Designing a nanobody against a universal stress protein

The target was a universal stress protein from Bacillaceae. Its site for the nanobody combined a largely hydrophobic strand with neighboring loops and helices that carried both nonpolar and charged side chains.

Target sequence: MYNKILLAVDGSQNSKLALKHAVQLAEGNKDATVELIYVVNLNEMKITALQTLNQQDLNHTLEEKKEELDRLIKDSGIAYKVTILLGDAGPSIVDYANKNDFDVIVMGKRGLNPMQAFVLGSVSHQVIQRANCPVLIVK

Starting nanobody sequence: QLQLVESGGGLVQAGGSLRLSCTASGSTHSMGWFRQGPGKEREFVAYIIISTGTTYYADSVKGRFTISRDNAKNTLYLQMNSLKSEDTAVYYCAAKTFYDFLVDSVWGKGTRVTVSS

This is the structural model for those sequences.
């Protein structure tokens, strides 16, 4: 059913749960691939201006993140790809998913606060509103 | 194969303005401006994600510089206002043709900006 699965992660515990479900969607389907994306927003990273001035240090940091994500999924037995995007998370996920014709987007709901238990995070809300494909929100 | 051609550099007095242009020969996903002053490393100035319009600025230029793009002309602009002597540098246009930020950028040859007191 789902051949091209987009998994959007932010490094949180909810991302690990979202990964588990993305792999489960792919299980038993030899044509399935999971593309794991991590969106970097330089304005939100609080990386000092010195880090943005030193391209080698930024690249090294992002390569380490890519390797970390690769380690999470490499032993799943599922065809996969890890991609680092630059931008705002919601808009970047939507743009990437819609231009690359994914069958489903898998992403985690943010951590639960009792006052906010029924409120989607701003990223997942943007993705649900604007994505052309189904969105699976993992709790 | 992607080529980037910068223009618009020159000599300008402190407090003045200048607009740089960079024309791309093909499709780009994101583009930006970097600069290298005398005896300094190349540093980030401003960047734009074409499809989303998201922009980034170095702290040293926020409020003074504006990055923009004319999609019909495949041209990136940098409007530089309130110029200071420390803005003196060779300004380079850079572009990526892919979503993956870790793929190497294509660079222009640069255009020189000199800010005189």
């Amino acid at each position: 059913m789902y051949n091209k699965i987009l998994l959007a992660v932010d490094g949180s515990q909810n991302s690990k749960l979202a990964l588990k479900h993305a792999v489960q969607l792919a299980e038993g389907n030899k044509d399935a691939t999971v593309e794991l994306i991590y969106v970097v927003n330089l304005n939100e990273m609080k990386i000092t201006a010195l880090q943005t001035l030193n391209q080698q240090d930024l690249n090294h940091t992002l390569e380490e993140k890519k390797e970390e994500l690769d380690r999470l999924i490499k032993d799943s037995g599922i065809a996969y790809k890890v991609t680092i995007l630059l931008g705002d998370a919601g808009p970047s996920i939507v743009d990437y998913a819609n231009k690359n014709d994914f069958d489903v987007i898998v992403m985690g709901k943010r951590g639960l606060n009792p006052m906010q238990a029924f409120v989607l995070g701003s990223v997942s809300h943007q993705v649900i509103q604007r994505a052309n494909c189904p969105v699976l929100i993992v709790k | 194969q992607l080529q980037l051609v910068e223009s618009g550099g020159g000599l300008v007095q402190a407090g003045g303005s200048l607009r740089l242009s960079c024309t791309a020969s093909g499709s780009t996903h994101s583009m930006g401006w970097f600069r290298q002053g005398p005896g300094k490393e190349r540093e980030f100035v401003a960047y734009i994600i074409i499809s989303t319009g998201t922009t980034y600025y170095a702290d040293s230029v926020k409020g003074r510089f504006t990055i923009s793009r004319d999609n019909a002309k495949n041209t990136l602009y940098l409007q530089m206002n309130s110029l200071k002597s420390e803005d003196t540098a060779v300004y380079y246009c850079a572009a990526k043709t892919f979503y993956d930020f870790l793929v190497d950028s294509v660079w222009g040859k640069g255009t020189r900006v000199t800010v005189s007191s």

Residues were numbered sequentially along each chain, not by an antibody scheme. All structures and outcomes here were computed predictions, unverified by experiment. Each mutant was made from, and compared with, the best nanobody so far, called the current lead.

With asparagine in place of Thr54 and tryptophan in place of Phe101, predicted binding went down sharply. Thr54 had hydrogen-bonded to target Asp88. Phe101 had nestled against target Leu58, Leu62 and Leu86, with a backbone-to-backbone hydrogen bond to target Ile84. The mutant could not be placed reliably. Tryptophan may have been too bulky, but either mutation could have been responsible.

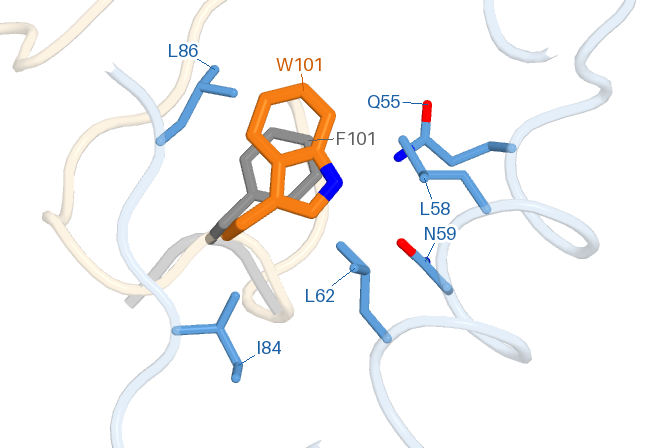
Tryptophan (orange) in place of Phe101 (gray), with target residues in blue, including Leu58, Leu62 and Leu86. In every panel, a dashed line is a polar contact in that particular model; only those that persist from model to model count as bonds in the text.

Aspartate in place of Tyr47 was predicted to weaken binding greatly. The tyrosine had rested on target Leu86, and without it no dependable complex emerged. A short, charged side chain was probably a poor cover for that hydrophobic surface.

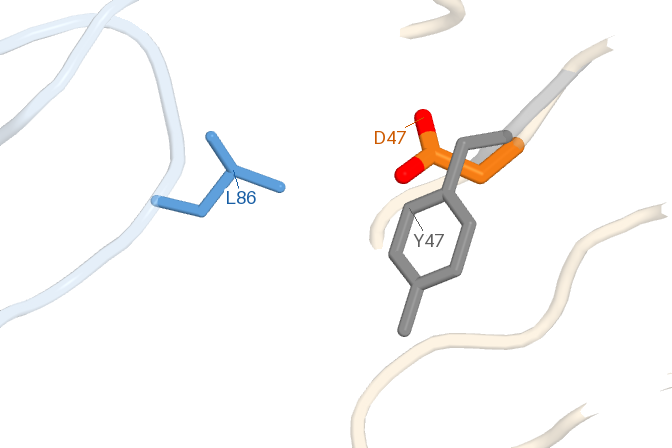
Aspartate in place of Tyr47, overlaid on the earlier pose, with target Leu86.

Lysine in place of Thr54, together with valine in place of Phe101, severely weakened modelled binding and left the binding geometry uncertain. Lysine might in principle have paired with target Asp88, while valine probably lacked the ring's reach across the target leucines. Their effects could not be separated.

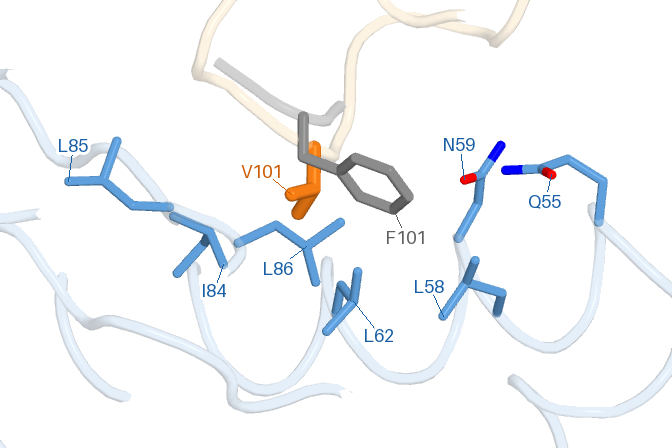
Valine in place of Phe101, with target Leu58, Leu62, Ile84 and Leu86.

With isoleucine in place of Thr55, predicted binding improved, and this mutant became the current lead. Both residues only grazed target Asn43, so local contacts did not explain the gain. Elsewhere, binder Phe101 added packing against target Ile84, possibly through a small shift in fit.

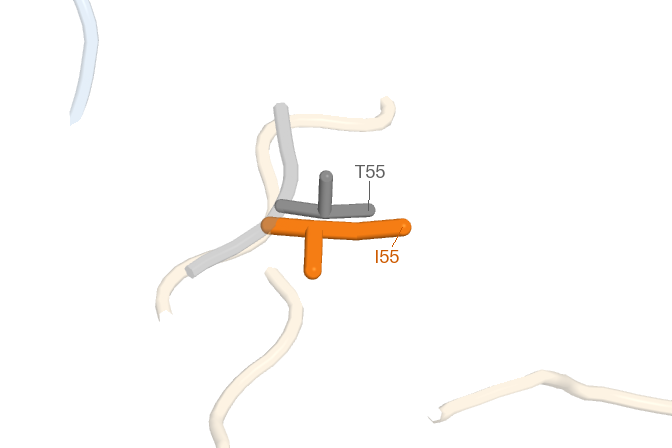
Isoleucine in place of Thr55, with no target residue near enough to draw.

Benchmarked against the current lead, the mutant with proline in place of Phe101 ranked far lower for predicted binding. It had no trustworthy position on the target. Proline removed the aromatic ring and, having a constrained backbone with no amide hydrogen, probably also disrupted the pairing with target Ile84.

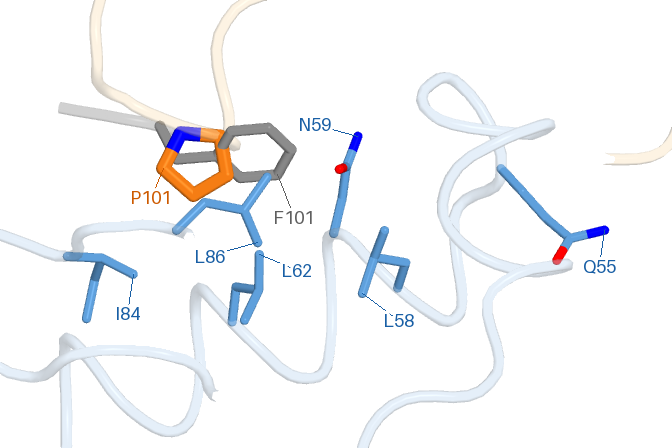
Proline in place of Phe101, with target Leu58, Leu62, Ile84 and Leu86.

With leucine in place of both Ile49 and Ile55, and asparagine in place of Phe101, expected binding fell steeply. Ile49 had leaned on target Leu86 and Ile55 had brushed target Asn43, but the new contacts could not be established. A polar amide among the target leucines was the likeliest culprit, although it was not tested alone.

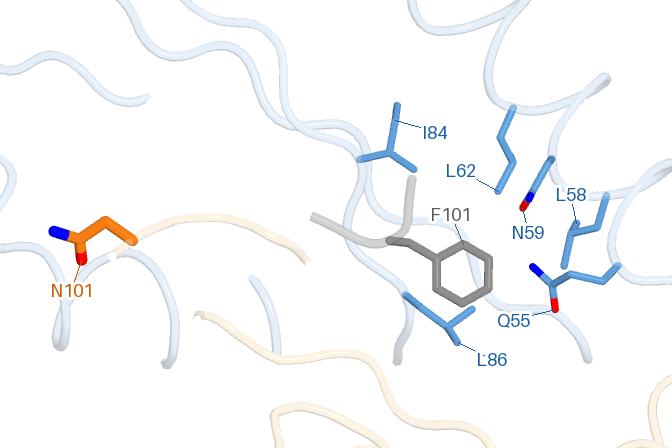
Asparagine in place of Phe101, overlaid on the earlier pose, with target Leu58, Leu62 and Leu86.

Valine in place of Ile49, combined with isoleucine in place of Thr52, was predicted to strengthen binding, and both were carried forward. The smaller valine still reached target Leu86. Thr52 had touched target Pro91 and Asp95, and isoleucine extended that contact to Gly87 and Ser92. Binder Thr54 also engaged target Gly87 and Asp88, and binder Tyr99 met target Leu85. Broader packing plausibly explained the pair's advantage.

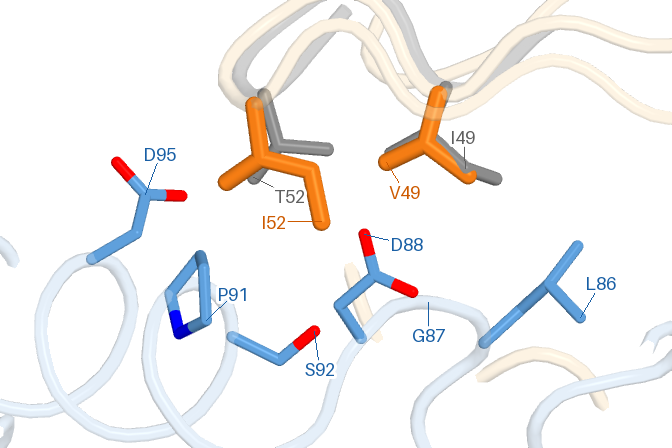
Isoleucine in place of Thr52 and valine in place of Ile49, with target Leu86, Pro91, Ser92 and Asp95.

Serine in place of Val103 strengthened computed binding and joined the current lead. Neither residue held a lasting contact with the target. Binder Glu41 gained contact with target Asn54, but the link to the mutation was unclear.

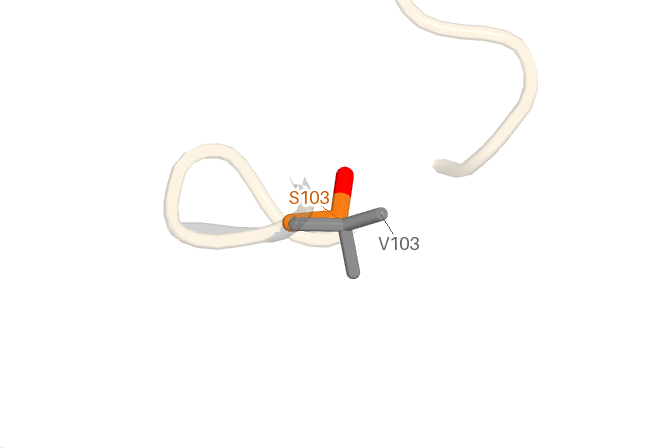
Serine in place of Val103, with no target residue near enough to draw.

With leucine in place of Ile52, tryptophan in place of Tyr56 and tyrosine in place of Asp100, predicted binding deteriorated badly. Ile52 had lain against the target helix at Pro91. Tyr56 had covered target Asn41, Leu42, Asn43 and Leu86, hydrogen-bonding to Asn41 and the Gly87 backbone. Asp100 had formed a salt bridge with target Lys66. No credible complex was obtained, so altered shape, added bulk and lost charge all remained possible causes.

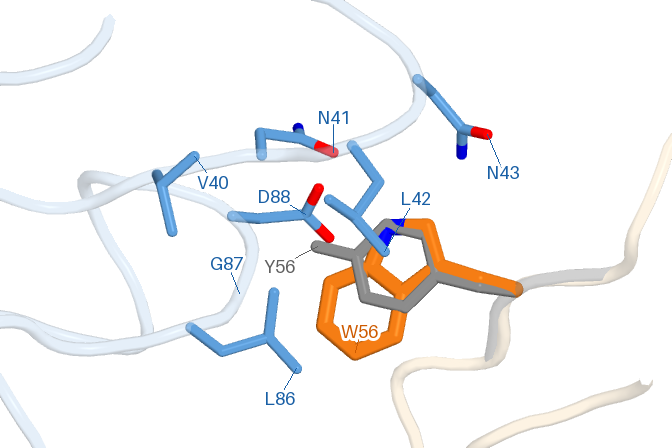
Tryptophan in place of Tyr56, overlaid on the earlier pose, with target Asn41, Leu42, Asn43 and Leu86.

Against the current lead, the mutant with threonine in place of both Ile52 and Ile55, and serine in place of Thr54, ranked far lower for predicted binding. Position 52 lost target Ser92, and Ser54 only skimmed target Asp88, without threonine's hydrogen bond or its packing on target Gly87. Position 55 stayed marginal. Binder Tyr56 lost its hydrogen bond to target Asn41, while binder Asp100 gained one to the target Ile84 backbone. The losses apparently outweighed that gain.

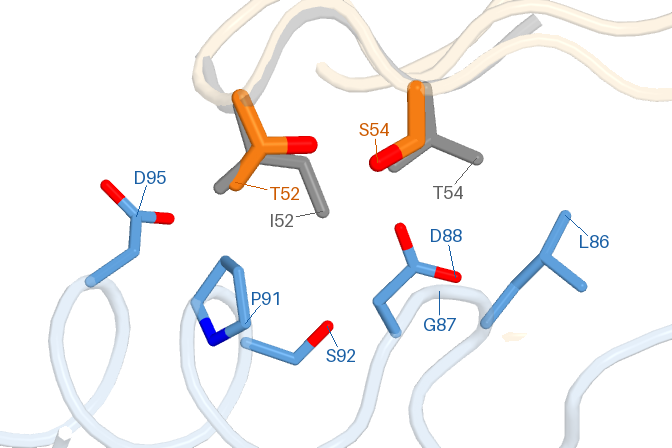
Threonine in place of Ile52 and serine in place of Thr54, with target Gly87, Asp88, Pro91 and Ser92.

With serine in place of both Thr54 and Phe98, and methionine in place of Tyr56, predicted binding went up, and all three were kept. This time Ser54 lay against target Gly87 and hydrogen-bonded to both the side chain and backbone of Asp88, suggesting that its behavior depended on its neighbors. Flexible Met56 gave up tyrosine's hydrogen bonds but kept its packing partners and added target Gly87. Position 98 made no persistent contact before or after.

Farther away, binder Arg42 paired backbones with target Gln55, binder Glu43 met target Asn54, and binder Phe44 met target Leu42, while binder Asp100 lost its salt bridge. The wider framework contact may have helped, but no single mutation could be credited.

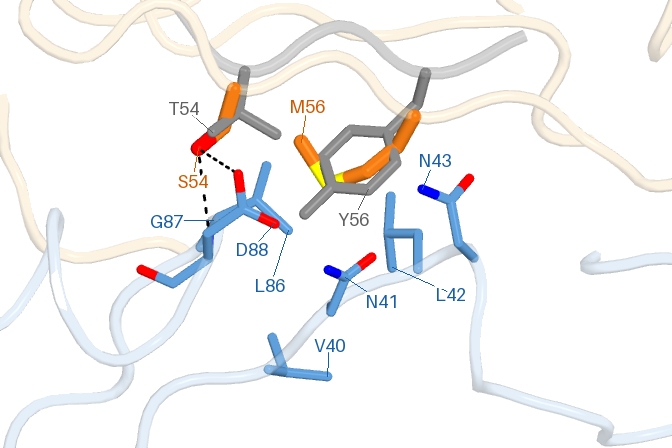
Methionine in place of Tyr56 and serine in place of Thr54, with target Asn41, Leu42, Gly87 and Asp88.

Glycine in place of Ser54, with valine in place of Leu102, was predicted to weaken binding greatly. Glycine let go of target Gly87 and Asp88, and valine kept target Leu62, Lys66 and Ile84 but lost Glu63. Binder Ile52, Ile55 and Met56 also shed contacts, suggesting a loosened loop. Binder Asp100 regained its salt bridge and bonded to the target Ile84 backbone, without rescuing the mutant.

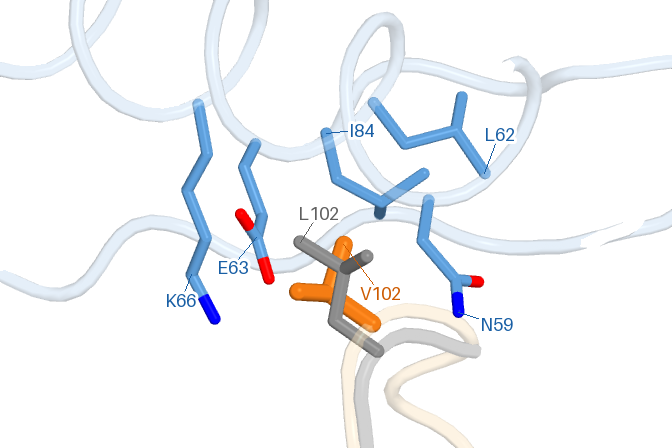
Valine in place of Leu102, with target Leu62, Glu63, Lys66 and Ile84.

Leucine in place of Tyr99 weakened modelled binding. Tyrosine had spanned target Leu85, Asp95 and Tyr96 and hydrogen-bonded to Asp95, whereas leucine reached only Tyr96. This mixed surface seemed to suit a ring with a polar tip.

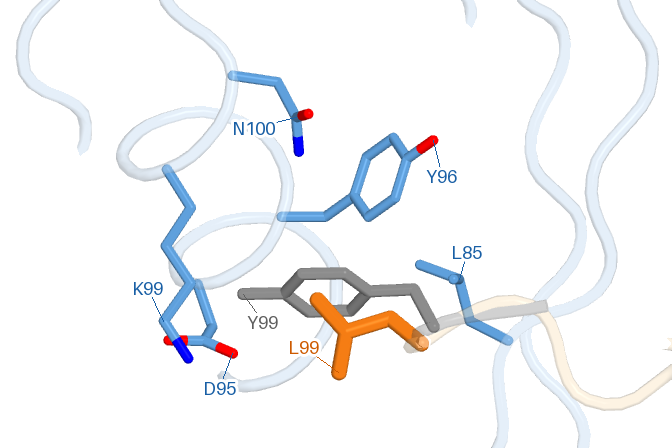
Leucine in place of Tyr99, with target Leu85, Asp95 and Tyr96.

With phenylalanine in place of Val49, expected binding deteriorated severely, and no convincing arrangement of the two proteins was found. Valine and isoleucine had both fitted against target Leu86, so the ring probably exceeded the available space.

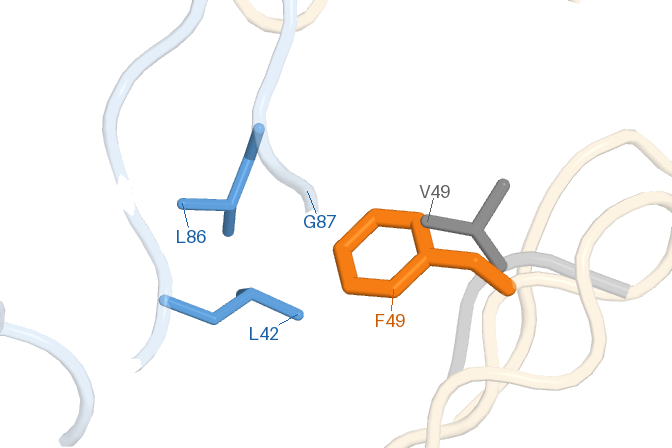
Phenylalanine in place of Val49, with target Leu42, Leu86 and Gly87.

Compared with the current lead, the mutant with leucine in place of Ser54 ranked lower for predicted binding. Leucine touched target Gly87 and Asp88 but lost serine's hydrogen bonds, and binder Phe34, Ile55 and Met56 lost contacts too. Nonpolar bulk appeared to be a poor substitute for a hydroxyl beside the carboxylate.

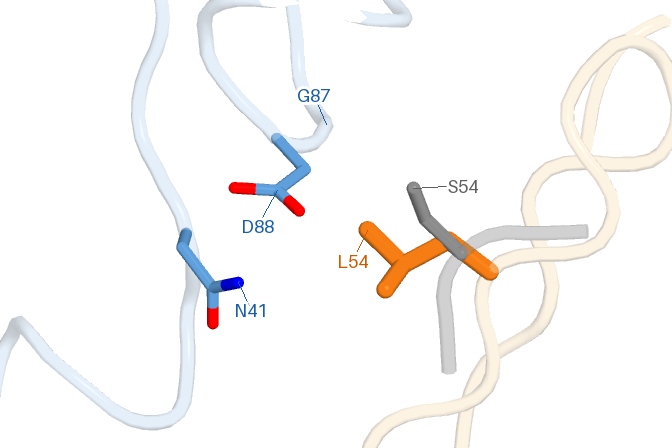
Leucine in place of Ser54, with target Asn41, Gly87 and Asp88.

The best design of the series differed from the start by carrying Val49, Ile52, Ser54, Ile55, Met56, Ser98 and Ser103. It ranked far above the start for predicted binding, with a confidently modelled interface.

Final nanobody sequence: QLQLVESGGGLVQAGGSLRLSCTASGSTHSMGWFRQGPGKEREFVAYIVISIGSIMYADSVKGRFTISRDNAKNTLYLQMNSLKSEDTAVYYCAAKTSYDFLSDSVWGKGTRVTVSS

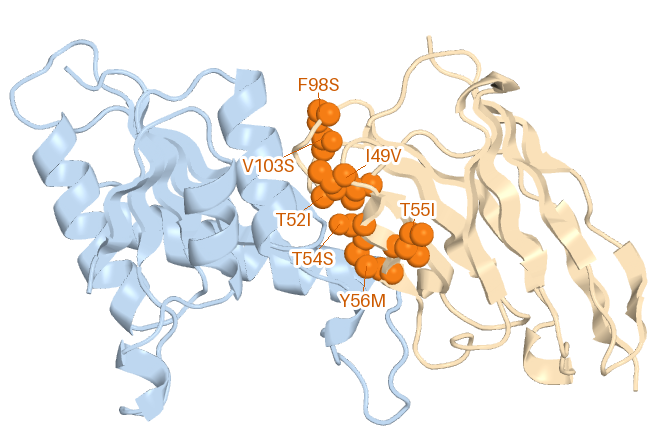
The final complex, with the target pale blue, the binder pale orange and side chains that differ from the start as orange spheres.

Overall, the predictions favored a hydrophobic cover over target Ile84, Leu86 and the nearby helix, supplied by binder Tyr47, a compact aliphatic residue at 49, Phe101 and Leu102. Around it they favored hydroxyl groups facing the target's aspartates, with serine or threonine at binder position 54 for Asp88 and tyrosine at 99 for Asp95. Isoleucine at 55 and serine at 103 each helped for unclear reasons, while isoleucine at 52, methionine at 56 and serine at 98 were supported only in combinations.

The predictions argued against aspartate at binder position 47, a bulky ring at 49, loss of the hydroxyl at 54 and leucine at 99. Every mutant lacking Phe101 fared far worse, although only proline was tested alone. Close packing and well-placed hydrogen bonds appeared to matter more than the salt bridge to target Lys66.